A glutamate lies beside the methionines and aromatic rings of this site on heme-binding protein 1, offering a hydrogen bond in otherwise oily surroundings. The binder is a helical minibinder of 69 residues. All structures and outcomes here are computed, and none has been tested in the laboratory.

Target: MALISIEDLEGLDDEQVDDDITDRSEPMDEEEQDRMYTHWQAVGRTHQVSVPREMRGPIQEMTRRNQTSEREQVPFSTISRHEKLGEVLYEERVYPPGKWACISKADMLYEQSISNAFMKLMRFICKENSTGRYLGMSIPVVNEITMEDDGTNFRKDVLTAYYLPAEFQARPPEPSDPDIRIIHRDTIRVITRVFYGTTTEETISRQISTLWELLGNSEDVLQDRYMVAVYENPGVPQRRNEIWFIRRGP

Starting binder: SREERIERLSEEAAREISRLKAAGGDPEAVEAMQLFLFMLMYGYFSGHVSDSFAEEKARELIEEARRLR

The starting design, the first incumbent, rests its second helix against target Met55, Met119 and Met122, and its Tyr42 hydrogen-bonds to that glutamate, Glu232. Below, changed residues are always the binder's, and their partners the target's.

The first variant changes glutamate 11 to histidine and leucine 40 to valine. Glu11 grazes target His39, and Leu40 lies against Met119. Predicted affinity is essentially unchanged, and the incumbent stays. His11 hydrogen-bonds to His39 and Val40 still reaches Met119, but binder Phe53 loses Asn116, so the effects may cancel.

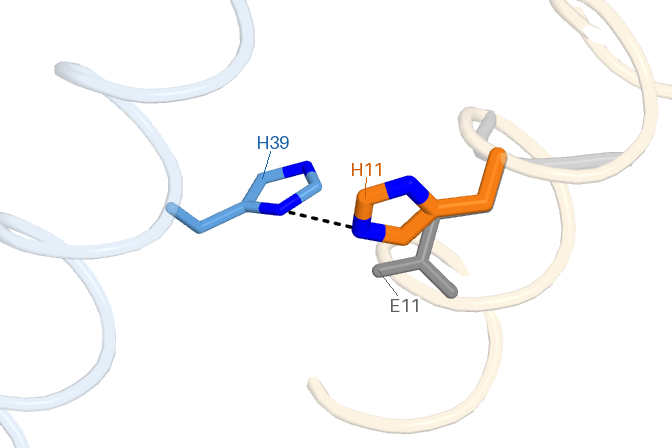
Glutamate 11 to histidine near target His39, the old binder overlaid on the new pose, with the old side chain gray, the new orange and target residues blue. Dashes in these pictures mark polar contacts in a single prediction; the text goes by what most predictions agree on, which may be fewer bonds.

Next come tyrosine 42 to leucine and phenylalanine 53 to isoleucine. Besides bonding to Glu232, Tyr42 nestles among Trp40, Met62, Phe118 and Met122; Phe53, on the third helix, covers Ser115, Asn116 and Met119. The predicted loss is large. No reliable complex emerges, perhaps because branched side chains cannot fill the space of these rings.

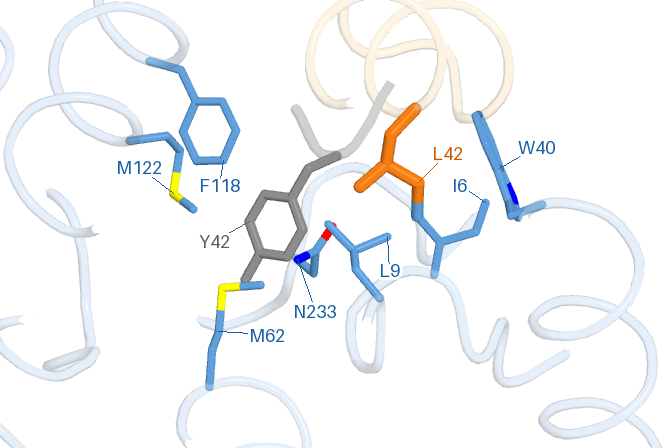
Tyrosine 42 to leucine, with target Trp40, Met62, Phe118 and Met122.

The same rings, with the same partners, are replaced by changing tyrosine 42 to lysine and phenylalanine 53 to leucine. This is a far poorer predicted binder, with no trustworthy placement. A charge among oily residues is probably costly, though Leu53 may contribute.

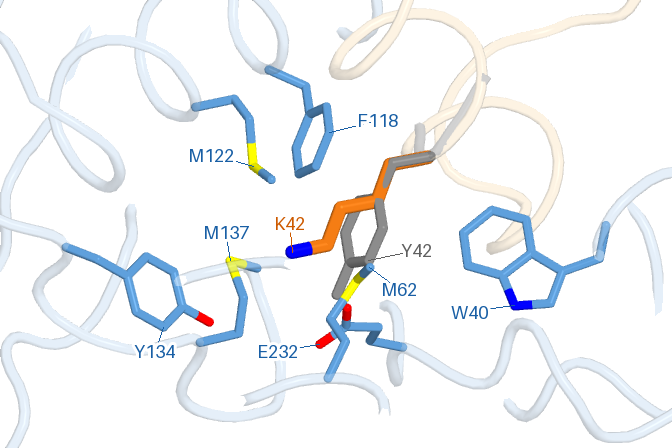
Tyrosine 42 to lysine, overlaid on the earlier pose, with target Trp40, Phe118 and Glu232.

Another variant pairs leucine 35 to phenylalanine with valine 49 to aspartate. Leu35 touches Met55, while Val49, in the loop after the second helix, touches Ser115. Predicted affinity is much lower. The binding mode is uncertain; crowding at 35 or a partly buried carboxylate at 49 could be responsible.

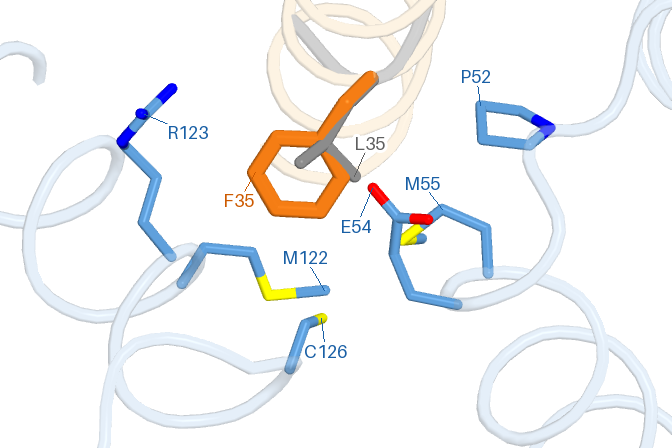
Leucine 35 to phenylalanine, overlaid on the earlier pose, with target Pro52, Glu54 and Met55.

Glutamate 7 to serine and serine 46 to threonine alter residues that lie against His39 and Glu232, respectively. The result is a predicted gain, and both changes enter the incumbent. Ser7 hydrogen-bonds to His39, Thr46 stays against Glu232, and in the shifted complex binder His48 also bonds to Glu232. These new bonds may explain the gain, but neither change is tested alone.

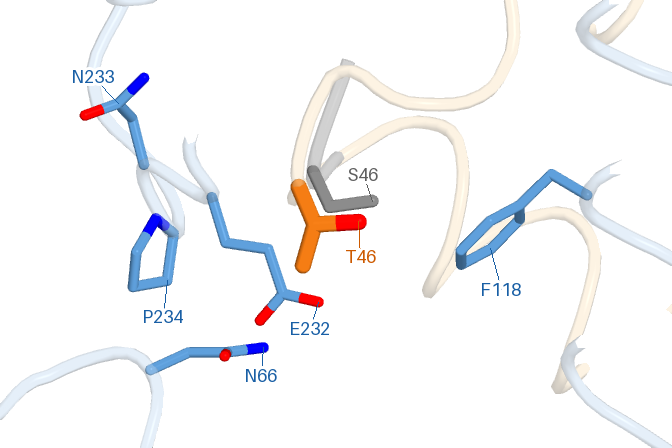
Serine 46 to threonine, with target Phe118, Glu232 and Pro234.

Methionine 39 to phenylalanine comes with leucine 40 to isoleucine. Both old residues contact Met119, and Met39 also meets Met122 and Arg123. Predicted affinity is lower. The contacts survive and Phe39 adds Cys126, but the binder moves, suggesting that stiffer side chains fit this surface less comfortably.

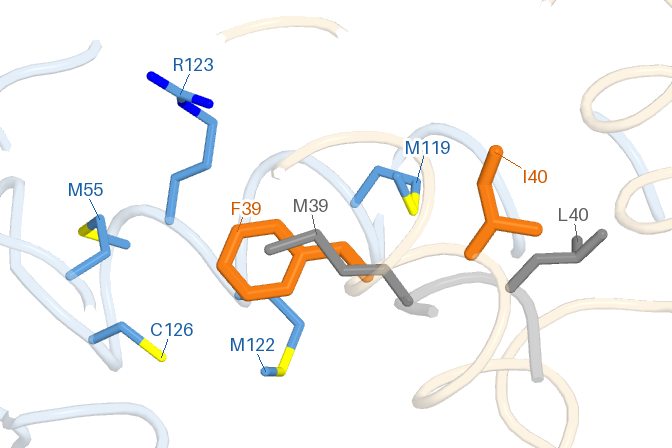
Methionine 39 to phenylalanine and leucine 40 to isoleucine, with target Met119, Met122 and Cys126.

Phenylalanine 45 to tyrosine and phenylalanine 53 to tyrosine each add a hydroxyl. Phe45 rests on Met36, His39 and Trp40, and Phe53 on Ser115, Asn116 and Met119. The variant is a poorer predicted binder. Tyr53 adds Gln112 and a hydrogen bond to Asn116, but Tyr45 keeps only Met36, and that lost packing may outweigh the new bond.

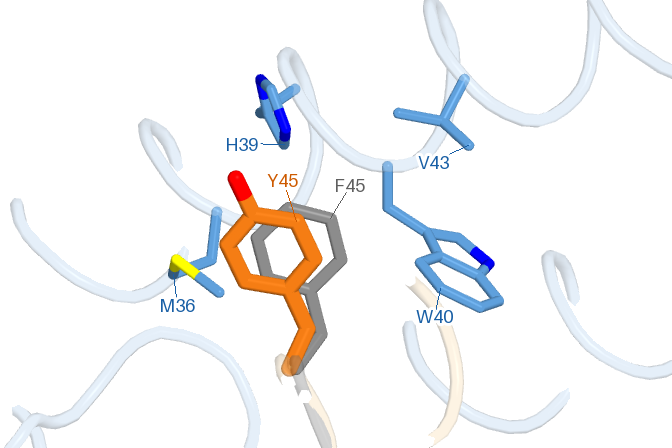
Phenylalanine 45 to tyrosine, with target Met36, His39 and Trp40.

Alanine 14 to arginine is tried with phenylalanine 53 to arginine. Ala14 just brushes target Thr46, while Phe53 covers its patch around Met119. A large predicted loss follows, with no dependable arrangement of the chains. Arginine may be too long at 14, too polar at 53, or both.

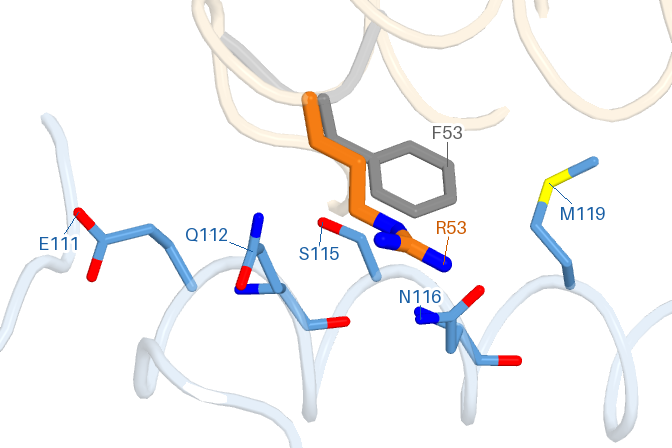
Phenylalanine 53 to arginine, overlaid on the earlier pose, with target Ser115, Asn116 and Met119.

On the first helix, serine 7 changes to aspartate and glutamate 11 to aspartate. Ser7 bonds to His39, whereas Glu11 has no lasting partner. Predicted affinity is lower. Both aspartates only skim the target near His47, and binder His48 loses its bond to Glu232, so the shift in position may be the cost.

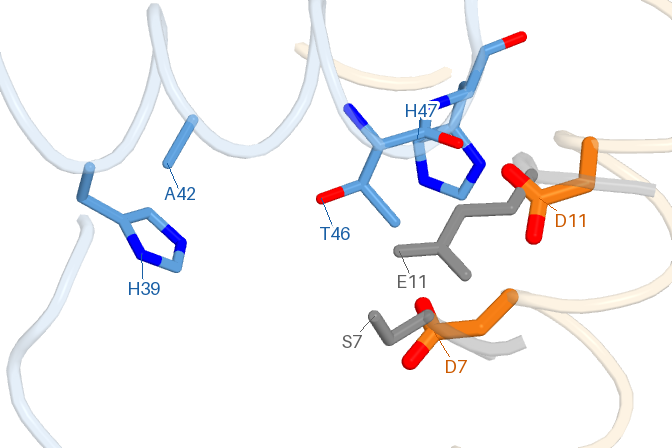
Serine 7 to aspartate and glutamate 11 to aspartate, with target His39, Thr46 and His47.

Lysine 21 to arginine and alanine 54 to valine involve residues with no consistent target contact. The outcome is a predicted loss. Neither new residue engages the target, so the effect is presumably indirect. As the binder shifts, its Phe38 gains Met55, but its Gln34 leaves Ser50, its Phe45 leaves Met36, and its His48 no longer bonds to Glu232.

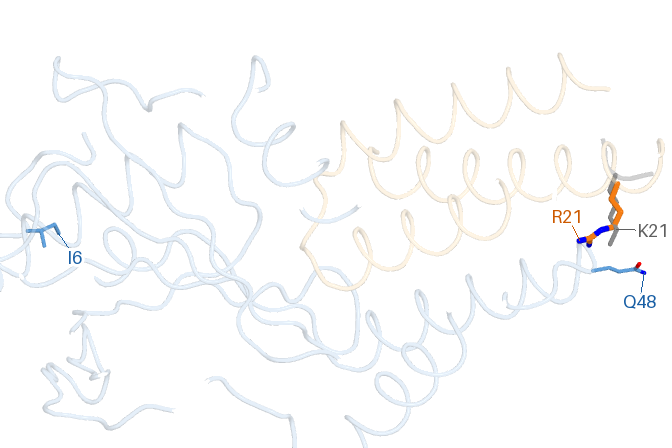
Lysine 21 to arginine, with target Ile6 and Gln48.

Glutamate 31 to isoleucine accompanies phenylalanine 53 to arginine. Glu31 has no regular partner in the incumbent, while Phe53 lies over Ser115, Asn116 and Met119. Predicted affinity is far lower, and the complex is poorly defined. Arg53 is common to this and an earlier large loss, making it the likelier cause.

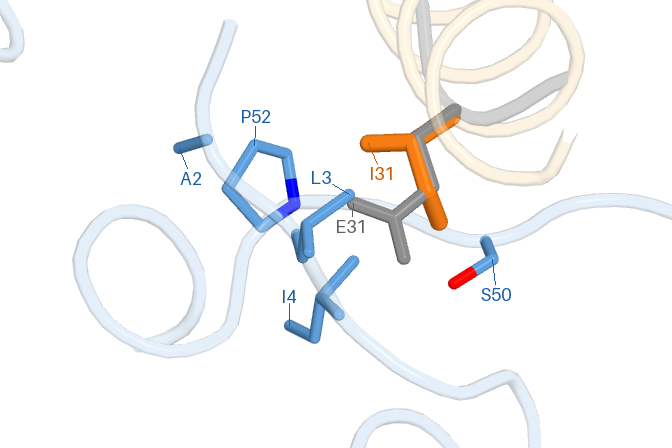
Glutamate 31 to isoleucine, overlaid on the earlier pose, with target Ile4, Ser50 and Pro52.

Phenylalanine 45 to serine replaces the ring against Met36, His39 and Trp40, and arginine 67 to valine alters a residue clear of the target. This is a better predicted binder and becomes the incumbent. Ser45 scarcely reaches His39 and Val67 finds no partner, so the contacts do not explain the gain, although the binder does reposition.

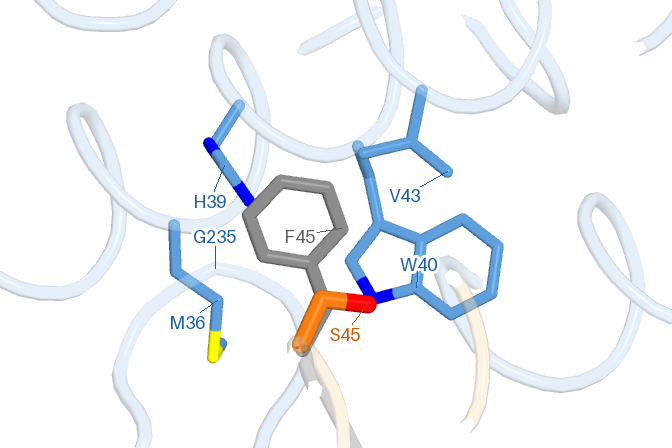
Phenylalanine 45 to serine, with target Met36, His39 and Trp40.

The next changes are leucine 35 to lysine and serine 45 to leucine. Leu35 lies against Met55, and Ser45 is only just within reach of His39. Predicted affinity is higher, and both are carried forward. Lys35 runs along Pro52 and forms a salt bridge with Glu54, while Leu45 settles against Trp40 and Met62. Binder Phe38 trades Met62 for Pro52, and Tyr42 gains Pro58. The charge pair and the hydrophobic packing could each contribute.

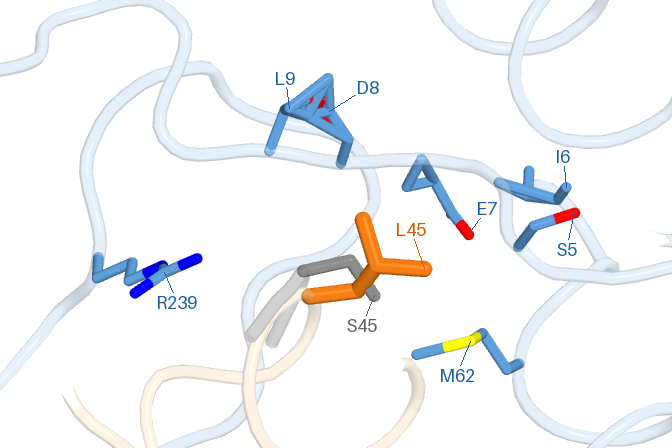
Serine 45 to leucine, with target Ile6, Leu9, Met62 and Arg239.

Glutamate 3 to leucine is combined with valine 49 to glutamine. Glu3 makes no persistent contact, while Val49 now tucks against Ser115, Phe118 and Met119. The predicted loss is large, and no convincing complex forms. Together with the aspartate variant, this suggests that position 49 tolerates polar groups badly, though each came with a second change.

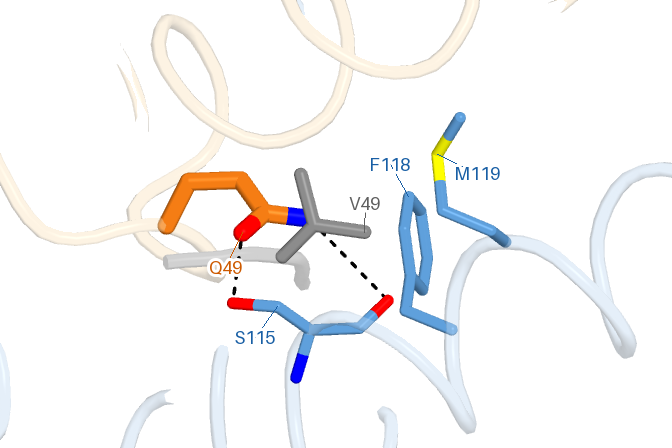
Valine 49 to glutamine, with target Ser115, Phe118 and Met119.

Tyrosine 42 to phenylalanine comes with leucine 45 to phenylalanine. Tyr42 bonds to Glu232 from a pocket of Met55, Pro58, Met62, Phe118, Met122 and Met137; Leu45 touches Trp40 and Met62. Predicted affinity is about level, so the incumbent stays. Phe42 gives up the bond but keeps the pocket, adding Met36 and Ile59. Phe45 turns to Arg35, Met36 and His39, and binder Thr46 gains Met62. The ring at 42 seems to matter more than its hydroxyl.

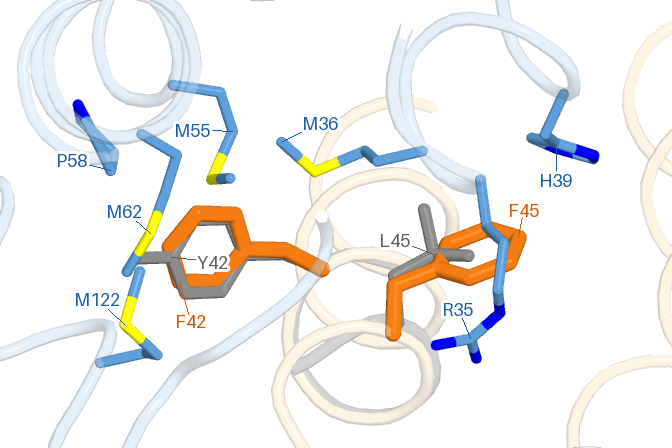
Tyrosine 42 to phenylalanine and leucine 45 to phenylalanine, with target Met36, His39, Met62 and Met122.

Serine 1 to aspartate and serine 7 to glycine affect the binder's N-terminal end, where Ser1 has no stable partner and Ser7 now only grazes His39. There is no clear predicted change, and neither is kept. Asp1 stays free and Gly7 merely brushes Met1, suggesting that this end contributes little by now.

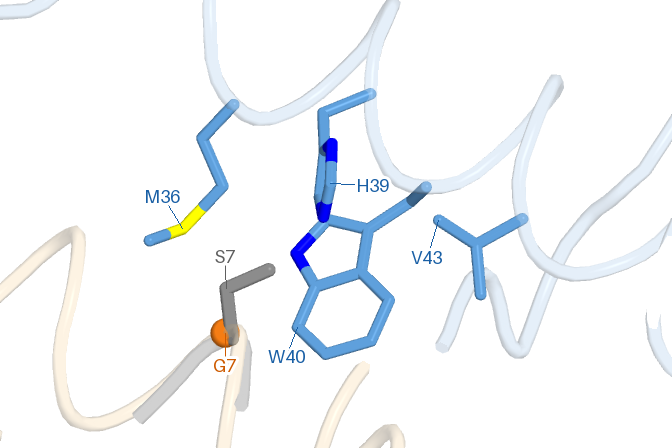
Serine 7 to glycine, with target Met36, His39, Trp40 and Val43.

The best design overall carries Ser7, Lys35, Leu45, Thr46 and Val67. It is a far better predicted binder than the start, and its interface is modelled with confidence.

Final binder: SREERISRLSEEAAREISRLKAAGGDPEAVEAMQKFLFMLMYGYLTGHVSDSFAEEKARELIEEARVLR

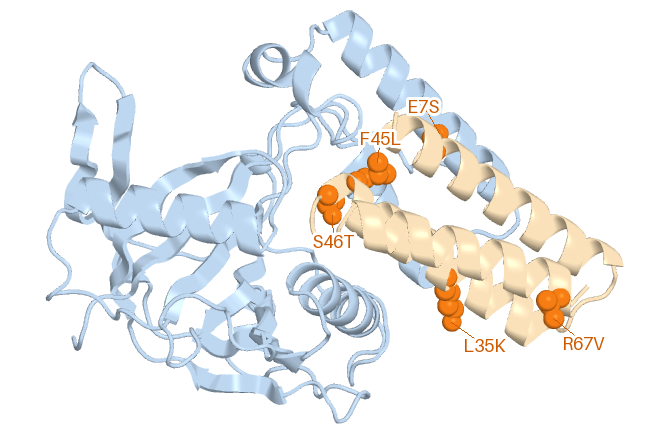
The final complex, with the target pale blue, the binder pale orange and side chains that differ from the start as orange spheres.

The predictions favor a hydrophobic core with polar contacts around it. Binder position 42 suits an aromatic ring in the methionine-rich pocket by target Phe118, position 49 a small nonpolar side chain, and position 53 phenylalanine over Met119. Methionine at 39 and leucine at 45 fit the neighboring oily surfaces, although 45 accepts varied side chains. At the rim, lysine at 35 pairs with target Glu54, and threonine at 46 sits against Glu232. Binder Phe38 and His48, and the backbone hydrogen bonds from binder Tyr44 to Arg239 and binder Ser50 to Ser115, also carry the modelled interface, but these residues are never varied. With the caution that every change is tested in a pair, the predictions argue against losing the rings at 42 and 53, putting charges there or polar groups at 49, and stiffening the side chains at 39 and 40.